Researcher: The target is a bacterial SCP2 domain-containing protein, and the site is a mostly helical patch of hydrophobic and charged residues. The binder is an 89-residue minibinder.

Target: MKANTEDYLRELKLLAHHLQEEHGQALRELKSPILLTVELPNGQMEHFLISQEGINHTPKPLQVEDRIVLNYKDLIRVIEKPSRLLRYILEGRVKIYGNYKRVLSAIEKVF

Starting binder: MSMKTYEVTVEAKYKTGKGEKKTERYSMIVEPPDSDEDAQTYFDLVSPLAKKFGEHLVKENELKPEDVKIKVTFKPEEGPALVRRIRLN

Modelled complex:
């Protein structure tokens, strides 16, 4: 059975649920929300709002100053081997927009 | 006004459980988004991420923390480079 957008989104939602359960304390320390955008293998973009309330799917991109963007494959590779995150940020595979200081600080606390 | 750029290098040296010496080096030229940030402020921001990177290497490769050496080098366009060695004890 071929993977499609719904299959990728379901996997991302499960991952988001798991991460918010593991990192709830770090999420409560966030100064502002961060929009996580994941480019799916089919080119579609899916968005998650990372906030004190959790990591929640949003069907449309929100006007959020702080944003993190990466593709699905790279996200999975970081989950498998977290040391890849710093490399991917430096190489530009993980893109950071908005207040870099806030976003990098949040990444350091959560990850 | 011109954008400031920095060359950021993160180098990790460690031994695997098989005794192989490994060096991982990542070097990129970056343009920080805020032109008012000085090199020291940005350097202090990146250093905790480099420590986390080292801690993940320890876990992922089942290393002893003392066997992992992390060096962060931050070179602005003008002025001296900043260097910090990070201990994972």

How do they meet?

Modeller: All structures and outcomes here are computed predictions, with no assay behind them. The binder's first helix lies across the site, from L45 against target K101 and L104 to E60 beside target K81 and S83. Its first two strands reach target L86, R87, L90, E91 and Y100.

Researcher: With that as our template, what does P32L in the binder's second strand do?

Modeller: It is expected to reduce affinity. P32 has no stable target contact, yet the mutant cannot be placed reliably. Contacts don't explain this, and the template stays.

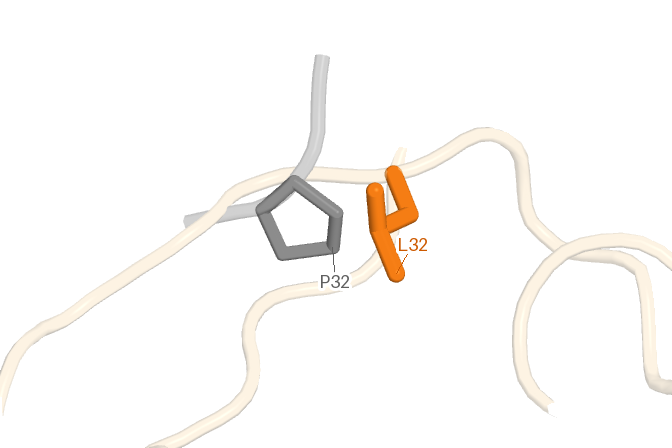
P32L is shown with no target residue near enough to draw; close-ups colour old side chains gray, new ones orange and target residues blue. Here and below, any dashes link polar atoms that lie close in one sampled model; the text counts only contacts that most of the models share.

Researcher: What about V8I, Y26F, P32L and V46M together?

Modeller: They are expected to enhance affinity greatly, making this mutant the template. On the second strand, Y26 rests against target R87, while the less polar F26 also reaches L90. Position 8 gives up a faint contact with target L90, M46 newly grazes target L104, and binder T41 gains target K101. L32 makes no steady contact. No single swap can take the credit.

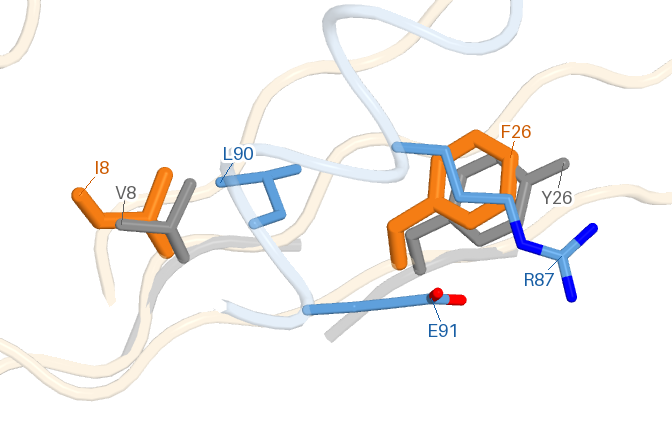
Y26F and V8I are shown with target R87, L90 and E91.

Researcher: And A50W, in the first helix?

Modeller: Affinity is expected to fall sharply. A50 only brushes target L86, and tryptophan leaves no dependable binding pose, perhaps because its bulk doesn't fit.

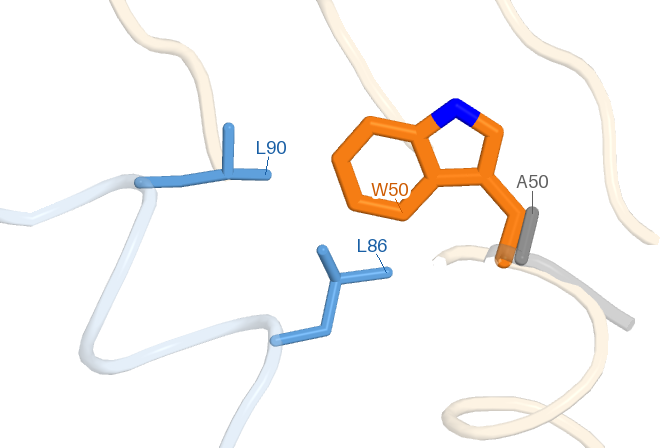
A50W is overlaid on the earlier pose beside target L86 and L90.

Researcher: How does the combination of F26E, L49F, H56G and L57S fare?

Modeller: It is expected to reduce affinity severely, with no convincing complex. In the template, F26 meets target R87 and L90, L49 meets target L104 and E108, and H56 and L57 cover target S83. H56 also hydrogen-bonds to the target's F111 backbone. Lost packing or a glycine-loosened helix could contribute, but the effects can't be separated.

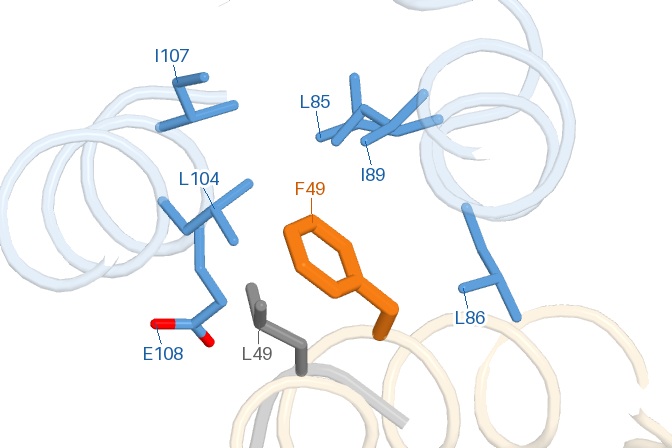
L49F is shown among target L85, L86, I89, L104, I107 and E108.

Researcher: What happens with E60D?

Modeller: Reduced affinity is expected. Both acids sit against target K81 and hydrogen-bond to S83, including its backbone, so the contacts offer no explanation. The shorter aspartate may reach from the helix with poorer geometry.

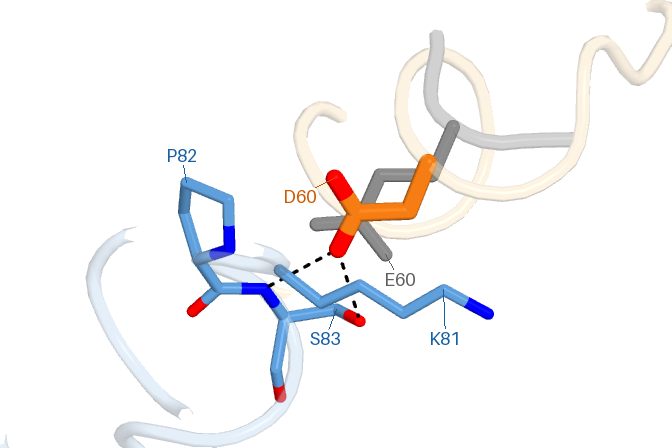
E60D appears beside target K81, P82 and S83.

Researcher: And L57P, a helical turn earlier?

Modeller: That is expected to reduce affinity. L57 lies against target S83, whereas the mutant adopts another pose, with P57 just grazing target K101. Proline lacks a backbone hydrogen-bond donor and may distort the helix.

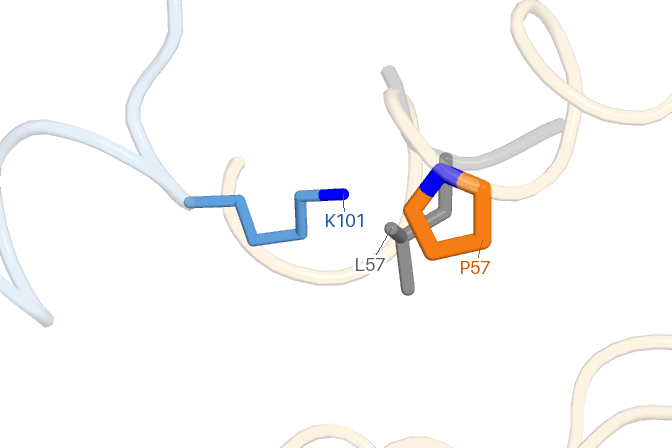
L57P is shown near target K101, with the old binder overlaid on the new pose.

Researcher: What does L45Q do in that helix?

Modeller: A large loss of affinity is predicted. L45 nestles against target K101 and L104, and the mutant has no reliable placement. A polar amide probably suits that leucine and the lysine's hydrocarbon stem poorly.

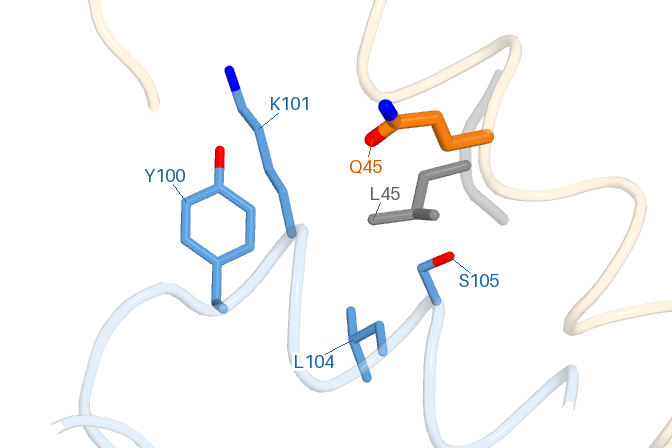
L45Q is overlaid on the earlier pose with target Y100, K101, L104 and S105.

Researcher: How about S27A, on the second strand?

Modeller: It is expected to reduce affinity greatly. Neither serine nor alanine makes lasting contact with the target, so the interface doesn't reveal why.

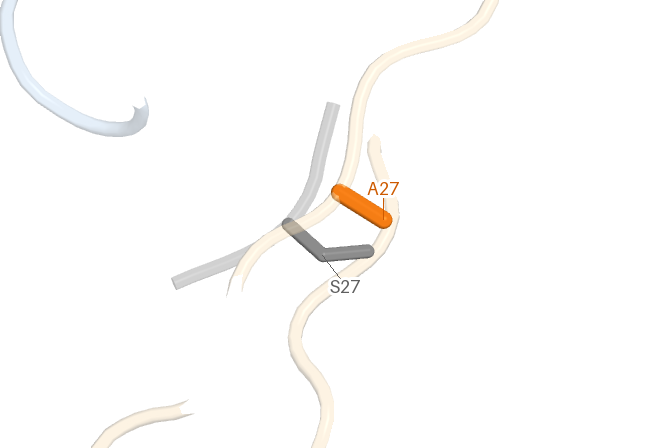
S27A is shown with no target residue within drawing distance.

Researcher: Back on the helix, what about F53Q?

Modeller: Expected affinity drops steeply. The F53 ring presses against target S83 and L86, and with glutamine the binding pose becomes uncertain. Losing hydrophobic cover over that leucine is a likely cause.

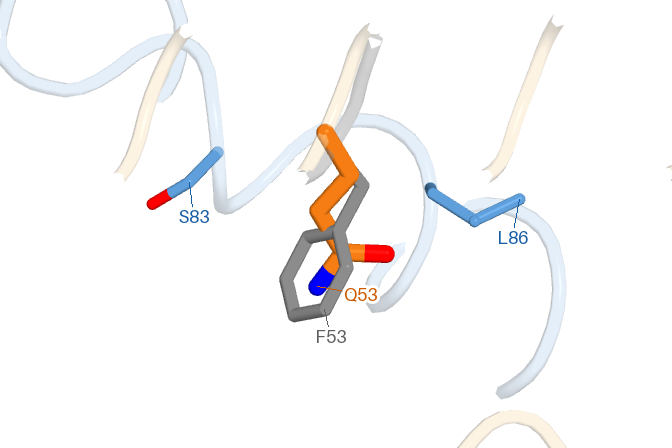
F53Q appears with target S83 and L86.

Researcher: And L32V?

Modeller: This swap is expected to reduce affinity markedly. L32 has no steady target partner in this template, yet valine leaves no trustworthy pose. Its branching near the backbone might alter the strand, but contacts don't settle it.

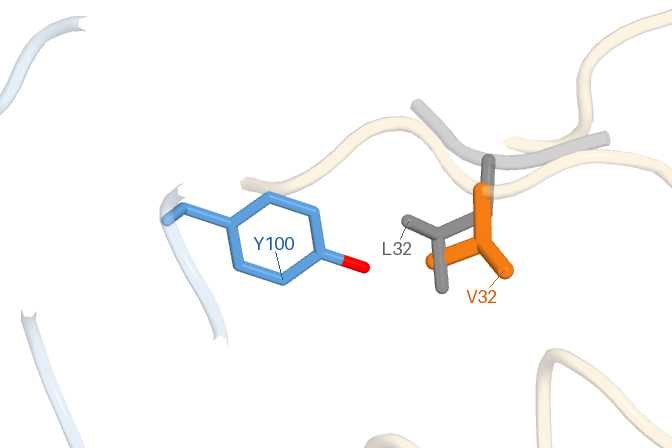
L32V is overlaid on the earlier pose near target Y100.

Researcher: What does F53R give?

Modeller: Much lower affinity is expected, and the complex is poorly defined. Arginine is large, but it puts a charge where the ring meets target S83 and L86, suggesting that size alone is insufficient.

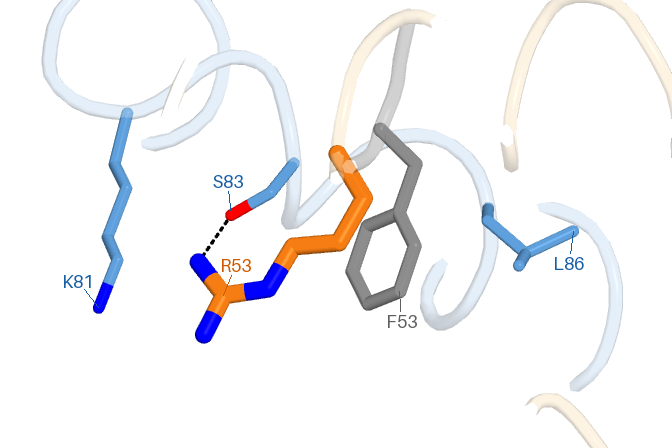
F53R is shown with target K81, S83 and L86.

Researcher: What about V10F, P48H, L49F and A50S at once?

Modeller: Together they are expected to reduce affinity drastically, with no clear binding arrangement. In the template, V10 on the first strand touches target L86 and L90, P48 and L49 meet target E108, and A50 skims target L86. Larger rings may crowd this interface. Both mutants containing L49F fare badly, but neither isolates it.

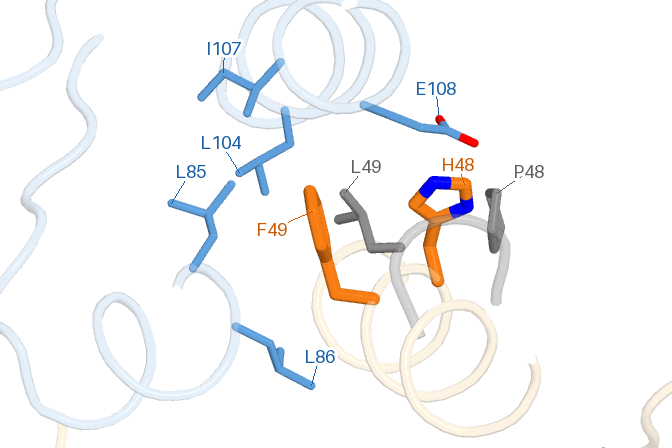
L49F and P48H appear with target L85, L86, L104, I107 and E108.

Researcher: And F74L, on the third strand?

Modeller: It is expected to enhance affinity greatly and joins the template. Neither residue holds a target contact, but binder L32 and L45 gain target Y100, and binder L49 gains target F111. Binder H56 loses its hydrogen bond to the F111 backbone. The smaller leucine may let the binder repack and present its surface differently.

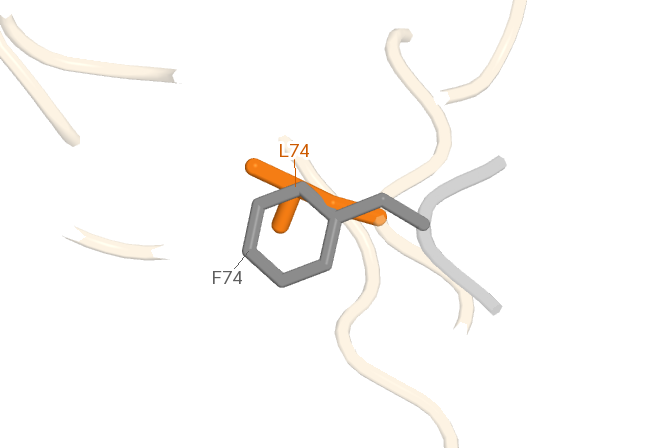
F74L is shown with no target residue close enough to include.

Researcher: What about P48N, in the first helix?

Modeller: Enhanced affinity is expected, so this swap carries forward too. Proline only leans on target E108, while asparagine keeps that contact and adds a hydrogen bond. Removing proline may also help the helix. These changes seem to outweigh binder L49 losing target L104 and binder K52 losing a salt bridge to target E108.

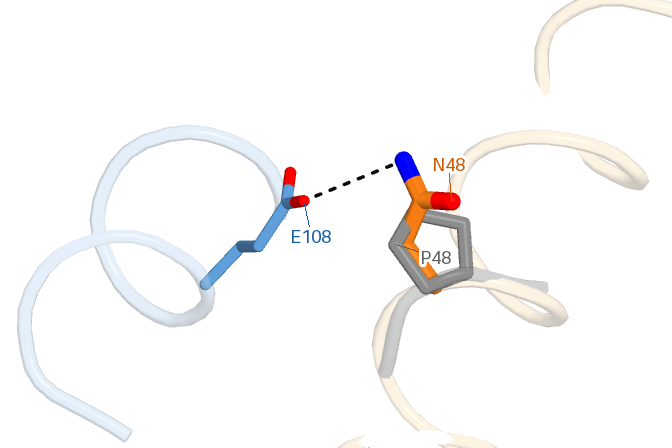
P48N is shown beside target E108.

Researcher: How does F53I compare with that template?

Modeller: It is expected to reduce affinity, so F53 stays. Isoleucine keeps target S83 and L86 but misses F111, which the ring now reaches. Binder N48's hydrogen bond to target E108 and L49's packing there also disappear. Hydrophobic character without the ring's reach seems insufficient.

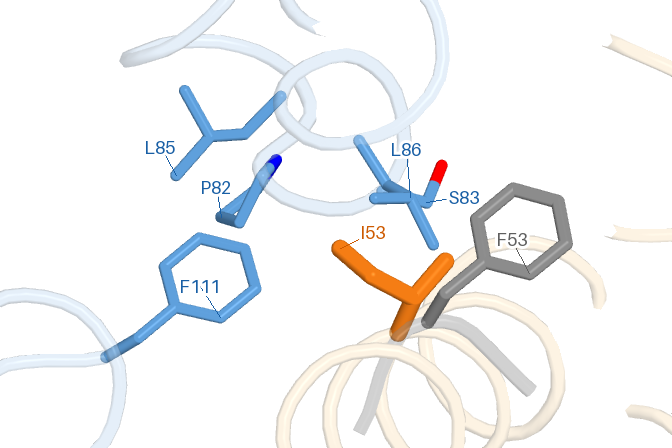
F53I appears among target P82, S83, L85, L86 and F111.

Researcher: And M28Q, on the second strand?

Modeller: Affinity is expected to stay about the same, and the template keeps M28. Methionine lies against target I89 and L90. Glutamine retains L90 and hydrogen-bonds to the I89 backbone, which may offset the lost packing.

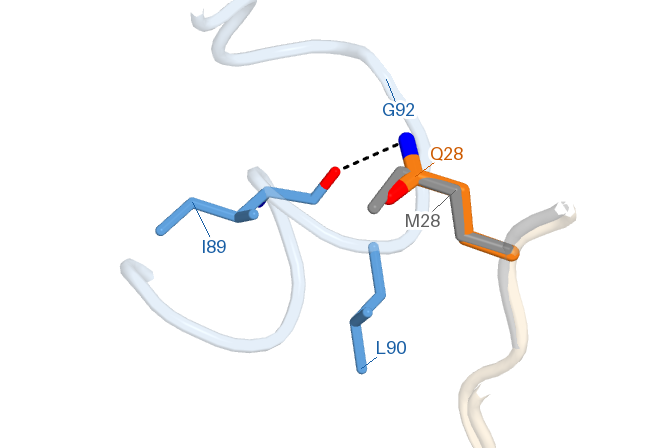
M28Q is shown with target I89, L90 and G92.

Researcher: Which design ranks highest overall?

Modeller: The one carrying V8I, Y26F, P32L, V46M, P48N and F74L, with predicted affinity far above the starting binder's.

Its sequence: MSMKTYEITVEAKYKTGKGEKKTERFSMIVELPDSDEDAQTYFDLMSNLAKKFGEHLVKENELKPEDVKIKVTLKPEEGPALVRRIRLN

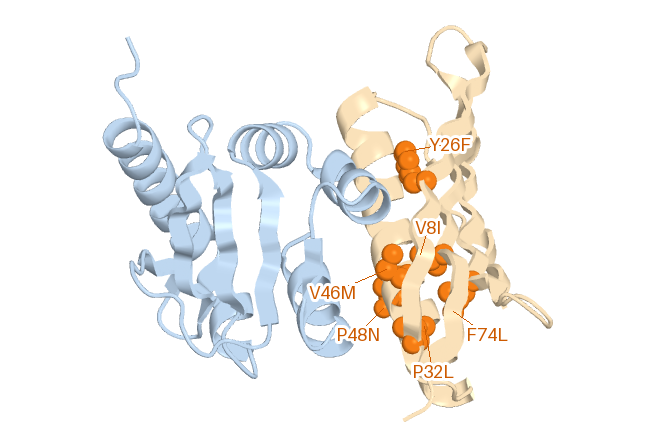
The whole final complex shows the target in pale blue, the binder in pale orange and side chains that differ from the start as orange spheres.

Researcher: What does this target want from a binder?

Modeller: The predictions favor a hydrophobic helix face with polar partners alongside. Binder L45 covers target K101 and L104, L49 meets target I107, E108 and F111, and F53 spans target S83, L86 and F111. Leucine is preferred to glutamine at 45, and the aromatic ring to every alternative tried at 53. From the strands, nonpolar V10, F26 and M28 gather around target L90, though 28 tolerates glutamine.

Among the binder's polar residues, they favor asparagine at 48, bonding to target E108, and glutamate over aspartate at 60, bonding to target S83. Binder D38 forms a salt bridge with target K101, K52 bonds to the target's backbone at E108 and F111, and H56 and L57 flank target S83.

They argue against tryptophan at binder position 50 and proline at 48 or 57. Positions with little direct contact matter too: the predictions favor serine at 27, leucine at 74 and leucine over valine at 32, although P32L belongs in the design only with its accompanying swaps.